Q: The target is the anti-sigma factor antagonist from an Oscillospiraceae bacterium.

Target sequence: MNSDSSVEIVTQGKTVTAYLKGEIDHHNAGALRQRIDEAVTHRQPEILSLDFAGVSFMDSSGIGLVMGRYRLIENTGCQFYITNLSPHAYKVMQLAGLEKIAMLKKRKDERK

Starting minibinder: SSSDEEEEEIERMVLRALRYYLELMRSYGEEDRERFIDIMRSTAERLLETARPPNRRFLRSLIRALRRGDIDRAMRLLERYLQ

The two are predicted to dock like this:
Amino acid sequence: MNSDSSVEIVTQGKTVTAYLKGEIDHHNAGALRQRIDEAVTHRQPEILSLDFAGVSFMDSSGIGLVMGRYRLIENTGCQFYITNLSPHAYKVMQLAGLEKIAMLKKRKDERK
Amino acid sequence: SSSDEEEEEIERMVLRALRYYLELMRSYGEEDRERFIDIMRSTAERLLETARPPNRRFLRSLIRALRRGDIDRAMRLLERYLQ
Repeated sequence: MNSDSSVEIVTQGKTVTAYLKGEIDHHNAGALRQRIDEAVTHRQPEILSLDFAGVSFMDSSGIGLVMGRYRLIENTGCQFYITNLSPHAYKVMQLAGLEKIAMLKKRKDERK
Repeated sequence: SSSDEEEEEIERMVLRALRYYLELMRSYGEEDRERFIDIMRSTAERLLETARPPNRRFLRSLIRALRRGDIDRAMRLLERYLQ
């Protein structure tokens, strides 16, 4: 493996969740997109969720990953969630206007 | 200040994403362009609300190009600015 990134696809009923892990950049975003698109096309879910809990770094390719998945599902009635965003990633996506196309959720504070 | 540096980095990351998306738009169907142009224009307008003076002139020009649907001009503006 030459990538510091991966994605695990979990399907439960009509929900597809893509757990992204590692670094997202222009070198690896294509493979991540392809894996997610295959699952969405196959399952035609009612909910697509991209989970960022395992993402350690993201450049502009992360925004493109979100926008491209929205385009894939926008006319299907599928709800779109982006979950477990770090404060930095949340701010990036909020400034990019992605709350207009997906439900953005921040990572919960692990301290109690 | 490291907070100012982080904000500038985020702004540039967002602008690079806009350039990337504009570059791909010729591959997308015509029926989706207006919607995505509106999202990109809205994003640039949001950046303008917090932009420092040197960046405001560029952002106003970018917003005007996007309002007209002038993708080629928007791309040229982004490429020049992000050089």

A: Every structure here is a computed model, and every binding outcome is a prediction rather than a measurement.

Q: Is the binder worse after M13S and S42W than it is at the start?

A: Yes, it is predicted to bind worse. In the binder's first helix, Met13 rests against target Asp59, Ser60 and Val92, while Ser42 in the second hydrogen-bonds to target Lys100. The mutant cannot be placed reliably. Serine may be too small to replace methionine, but the two swaps cannot be judged separately. The starting design remains the template, the best so far on which each mutant is built.

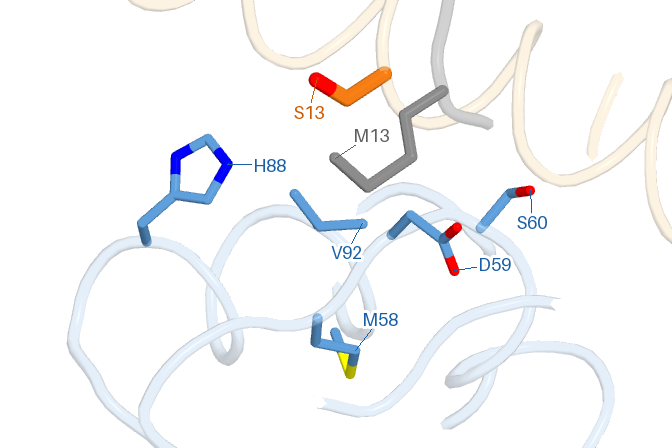
M13S near target Met58, Asp59, Ser60, His88 and Val92, with the old side chain gray, the new one orange and target residues blue. Only one of the repeated predictions is pictured each time, with dashes for its possible hydrogen bonds; the discussion ignores those that don't recur across predictions.

Q: With Y21K and R46N, would you expect a stronger or weaker binder?

A: Weaker, by prediction, so both are dropped. Binder Tyr21 lies against target Met67. Binder Arg46 touches target Leu95, hydrogen-bonds to the Gln94 backbone and pairs with Glu99, though it sits near the like-charged Lys100. Either swap could cost useful contacts, but no dependable model shows which.

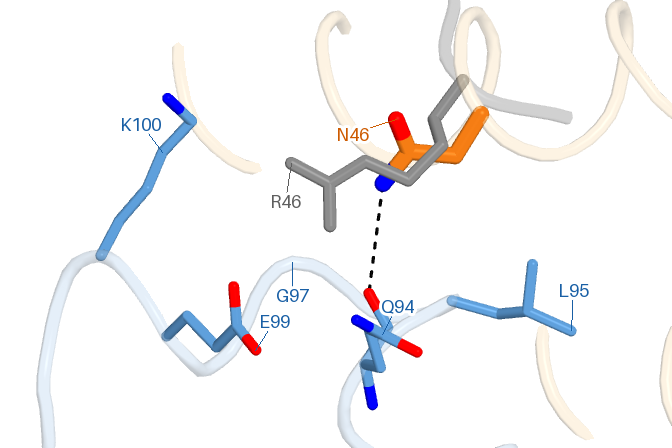
R46N beside target Gln94, Leu95, Glu99 and Lys100.

Q: Does Y28D impair binding?

A: No, predicted binding is left intact. Binder Tyr28, at the end of the first helix, leans on target Arg71, and aspartate forms a salt bridge to it instead. One interaction seems to compensate for the other, and the template stays as it is.

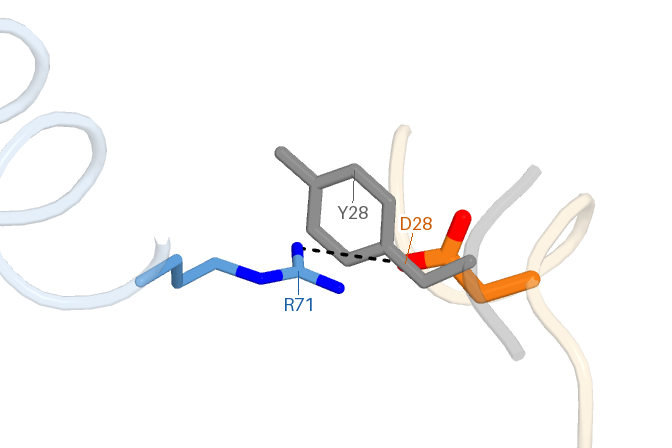
Y28D beside target Arg71, with the old binder laid onto the new pose.

Q: Does R35L make the association less stable?

A: Yes, it is computed to be less stable, and the swap is discarded. From the second helix, binder Arg35 lies against target Tyr70, hydrogen-bonds to it and forms a salt bridge with Glu74. Leucine can make neither polar interaction, a plausible cause, although the mutant's placement is uncertain.

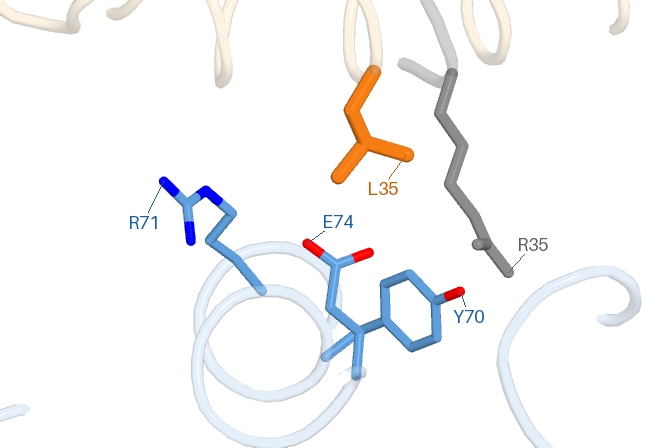
R35L near target Tyr70, Arg71 and Glu74.

Q: Is the Y28V mutant a worse binder than the template?

A: No, it is predicted to bind about the same. Valine still touches target Arg71, so the ring appears dispensable here. Binder Tyr20 also gains contacts with target Ser60 and Ser61, without a net benefit, and the template keeps Tyr28.

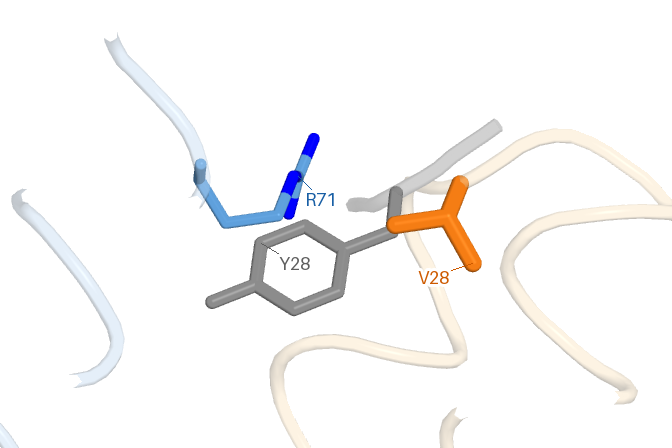
Y28V beside target Arg71, with the old binder superimposed on the new pose.

Q: Would A17Q give a stronger or weaker binder?

A: Weaker, the prediction says, so alanine stays. Binder Ala17, midway along the first helix, sits against target Ile63. Glutamine may be too long and polar for that hydrophobic spot, though there is no trustworthy pose to confirm it.

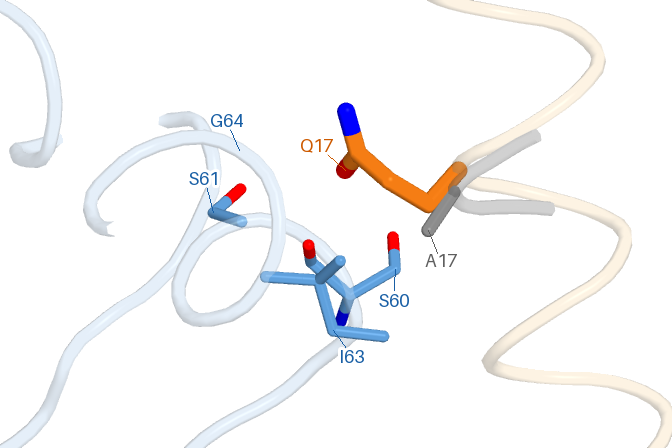
A17Q near target Ser60, Ser61, Ile63 and Gly64.

Q: Does E7K impair binding to the target?

A: No, modelled binding holds. Binder Glu7, early in the first helix, forms a salt bridge with target Lys91, whereas lysine finds no lasting partner. That bridge apparently contributes little. The template is unchanged.

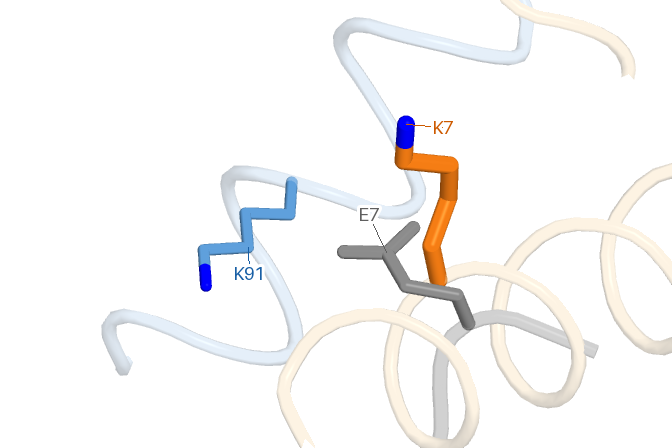
E7K beside target Lys91.

Q: Do G29Q and R35M together destabilize the complex?

A: Yes, the predicted association is less stable, and neither is kept. Binder Gly29 lies in a loop with no steady target contact. Methionine cannot reproduce binder Arg35's polar bonds to target Tyr70 and Glu74, which echoes R35L, but the pose is unresolved and losing the flexible glycine could also matter.

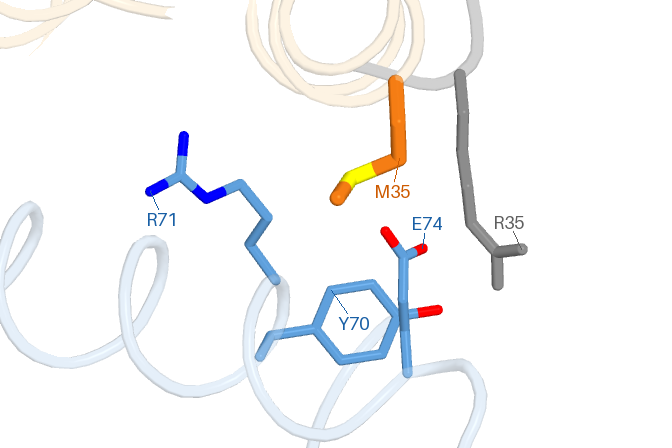
R35M near target Tyr70, Arg71 and Glu74.

Q: Does the binder bind worse after R35Q?

A: Yes, it is expected to bind worse, so the template keeps Arg35. Glutamine can hydrogen-bond, but it is shorter and uncharged, and the mutant has no reliable placement. In this template, polarity alone seems unable to replace arginine's reach to target Tyr70 and its charge pairing with Glu74.

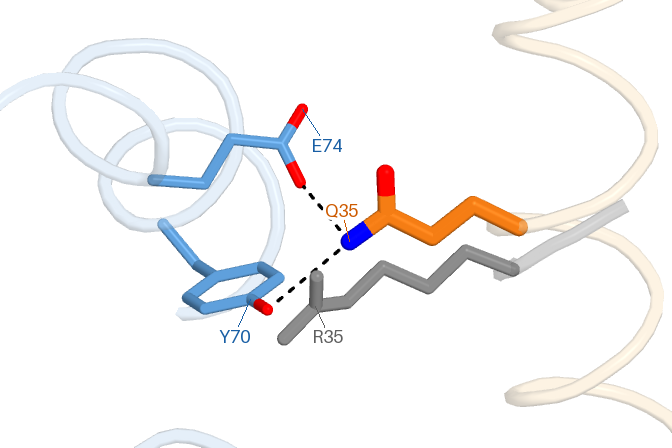
R35Q beside target Tyr70 and Glu74.

Q: With D32K and S42Y, would you call the result stronger or weaker?

A: Stronger, by prediction, and this mutant becomes the template. Binder Asp32, in a loop, pairs with target Arg71 but sits near the like-charged Glu74. Lysine bridges to Glu74 instead. Binder Tyr42 trades serine's hydrogen bond to target Lys100 for packing against Gly97 and Lys100 and a hydrogen bond to Glu99.

Among other shifts, binder Tyr21 gains a hydrogen bond to the backbone of target Ala96, and binder Phe36 leaves target Arg71. Better charge matching and broader packing may both help, but neither swap is tested alone.

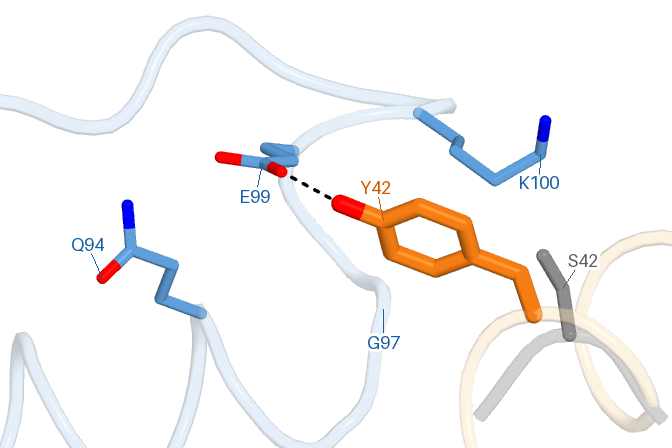
S42Y near target Gln94, Gly97, Glu99 and Lys100.

Q: Does R16Q impair binding?

A: No, it improves predicted binding and joins the template. Both side chains only graze target Ser60 from the first helix, so the local contact does not explain the gain. Elsewhere, binder Tyr20 reaches target Met67, and binder Tyr28 touches and hydrogen-bonds to target Glu74, while some other packing on target Ile63 and Met67 is lost.

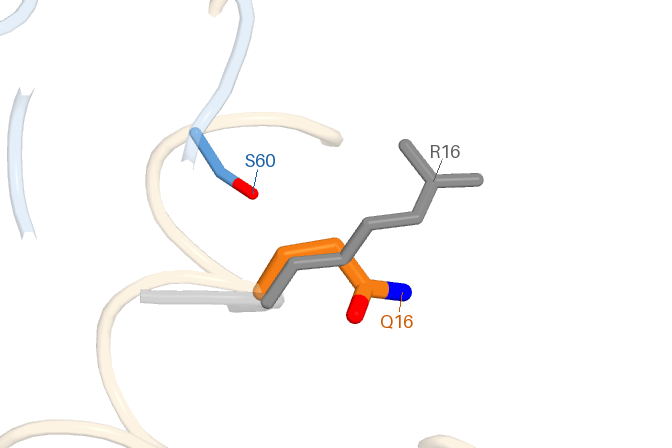
R16Q beside target Ser60.

Q: Does Y21F make the association less stable?

A: Yes, computed stability falls, so tyrosine stays. Phenylalanine keeps the contact with target Met67 and adds Gly64, but lacks the hydroxyl that bonds to the Ala96 backbone. That bond probably matters, although other contacts also rearrange, with binder Tyr20 leaving target Met67.

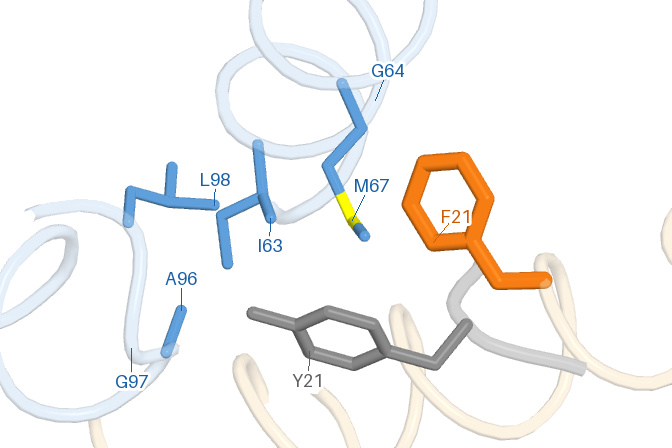
Y21F near target Gly64, Met67, Ala96 and Gly97.

Q: Is the binder worse after T43V?

A: No, it is predicted to bind better, and the swap is carried forward. Threonine and valine both sit against target Ala96 from the second helix, so the contacts show no clear cause. Valine has a methyl in place of the hydroxyl, which may better suit this nonpolar neighbour.

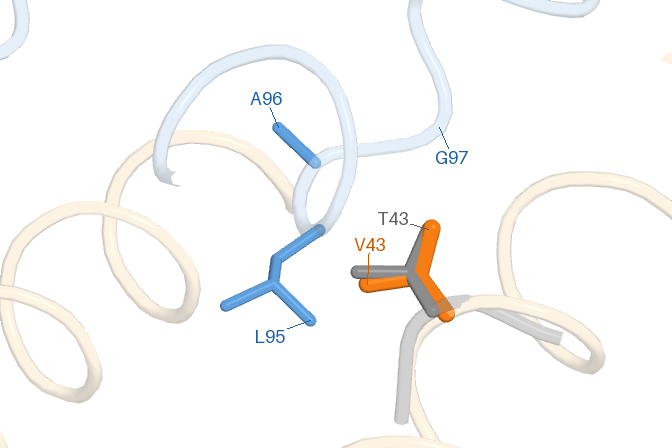
T43V beside target Leu95, Ala96 and Gly97.

Q: Would Q16L make it stronger or weaker?

A: Weaker in the prediction, so glutamine remains. In the current template, binder Gln16 rests on target Ser60, and leucine does too, leaving the loss unexplained by contacts. Since glutamine outdoes both arginine and leucine, a neutral polar group may fit best beside this serine.

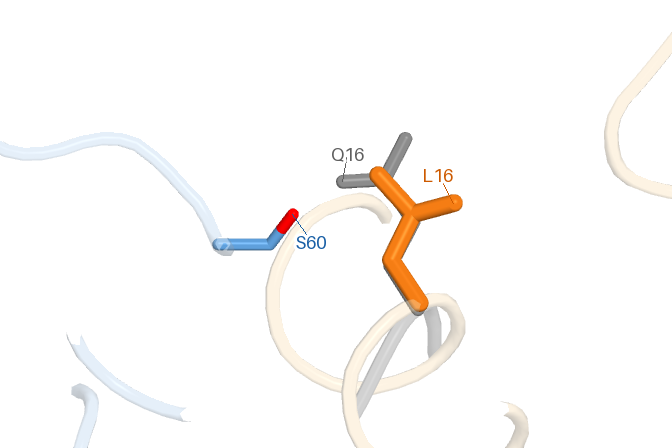
Q16L beside target Ser60.

Q: Does R46L impair binding?

A: Yes, predicted binding is impaired, and the swap is dropped. Binder Arg46 now only brushes target Leu95, as does leucine, so direct contacts give no reason. Arginine might help through longer-range attraction to target Glu99 or by suiting a position open to water.

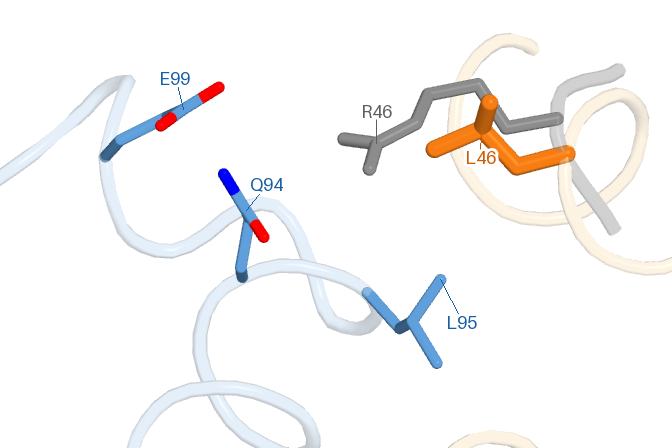
R46L near target Gln94, Leu95 and Glu99.

Q: Is the complex less stable with R35F?

A: No, it is modelled as more stable, and this mutant is the new template. Before the swap, binder Arg35 hydrogen-bonds to target Tyr70 and the Lys100 backbone, but no longer bridges to Glu74. Phenylalanine settles against target Ile101 instead. Binder Ala17 and Tyr20 gain contacts with target Ala96 and Ile63 respectively, while binder Leu24 leaves target Met67.

The earlier swaps here remove a salt bridge from a different template. With binder Lys32 available to pair with target Glu74, arginine may be easier to spare, or the ring may offer packing that the other side chains cannot.

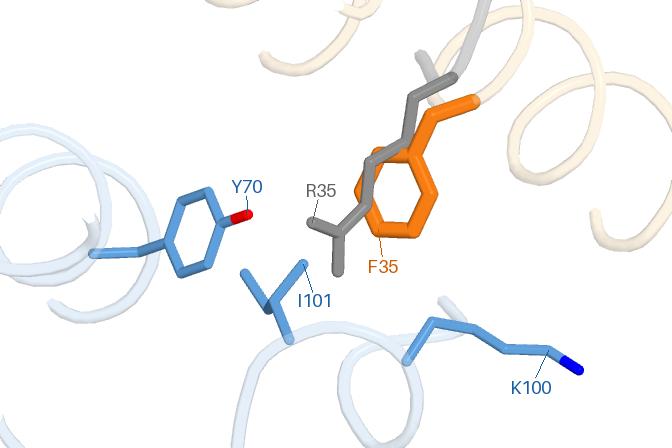
R35F near target Tyr70, Lys100 and Ile101.

Q: Is a mutant with Y20F and R67E worse than the template?

A: No, it is expected to bind about the same, and neither swap is adopted. Either ring at binder position 20 covers target Ser60, Ile63, Gly64 and Met67, suggesting that this hydroxyl adds little. Binder position 67, in the third helix, makes no lasting target contact with either charge.

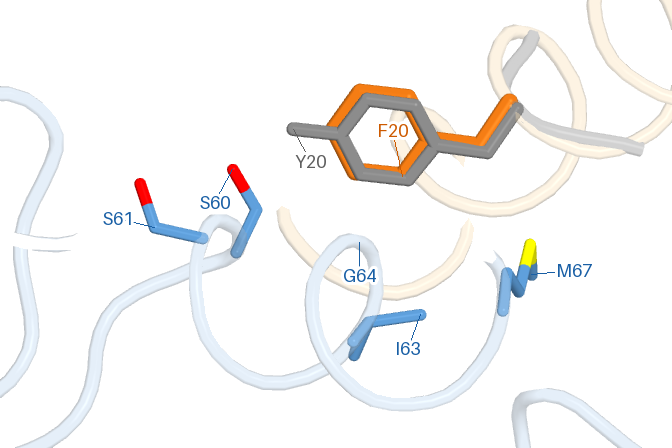
Y20F near target Ser60, Ile63, Gly64 and Met67.

Q: Would Y21K on its own give a stronger or weaker binder?

A: Far weaker, by prediction, so Tyr21 stays. This binder tyrosine lies against target Met67 and now hydrogen-bonds to the backbones of Ala96 and Gly97. Lysine loses both bonds and hardly reaches Met67. The binder also shifts, with its Val14 moving from target Leu95 to Ile63. Together with Y21F, this suggests that both ring and hydroxyl matter.

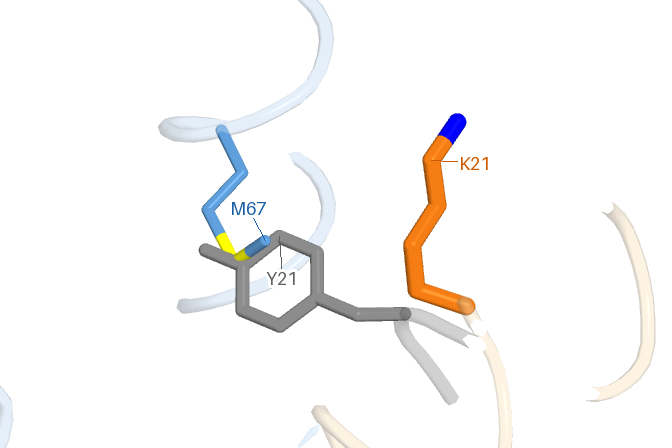
Y21K beside target Met67, with the old binder overlaid on the new pose.

Q: Does Y81F impair binding?

A: No, computed binding is left intact. Binder position 81 is in the fourth helix, where neither ring steadily touches the target, so the hydroxyl presumably has no interface role. The template keeps tyrosine.

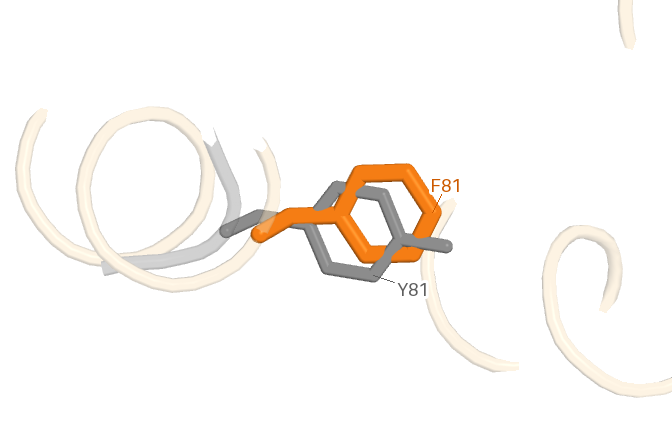
Y81F, with no target residue close enough to be drawn.

Q: Which design comes out best overall?

A: The one carrying R16Q, D32K, R35F, S42Y and T43V. It is predicted to bind far better than the start, with a confidently modelled interface.

Final sequence: SSSDEEEEEIERMVLQALRYYLELMRSYGEEKREFFIDIMRYVAERLLETARPPNRRFLRSLIRALRRGDIDRAMRLLERYLQ

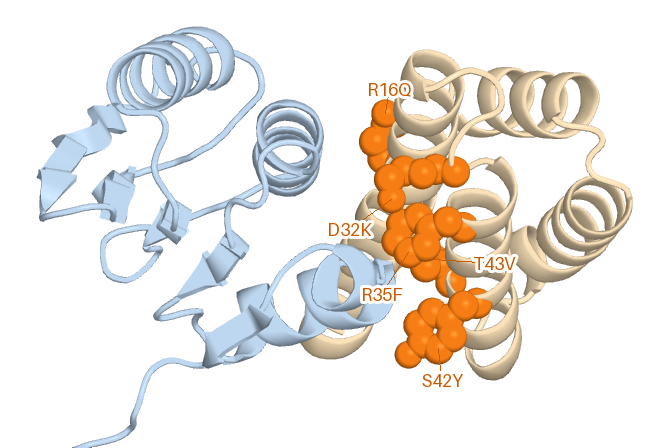
The final complex, with the target pale blue, the binder pale orange and side chains that differ from the start as orange spheres.

Q: What does this target want from a binder?

A: The predictions favor a largely hydrophobic face on the binder's first two helices. The clearest requirement is binder Tyr21, with its ring on target Met67 and its hydroxyl at the backbone of Ala96 and Gly97. Nearby, the binder's small Ala17 and an aromatic residue at 20 cover target Ile63. Binder Ile10, Met13 and Val14 pack around target Val92 and Leu95, though none is tested alone.

The models also prefer the binder's neutral Gln16 by target Ser60, its nonpolar Val43 on target Ala96 and, in the later template, its Phe35 on target Ile101. Binder Lys32 and Tyr42 are favored as a pair, the first meeting target Glu74 and the second Glu99 and Lys100.

The predictions argue against phenylalanine or especially lysine at binder position 21, glutamine at 17, leucine at 16 or 46, and removing Arg35 while it supplies the bridge to target Glu74. Binder positions 7, 28, 67 and 81 tolerate the swaps tried but show no gain from them.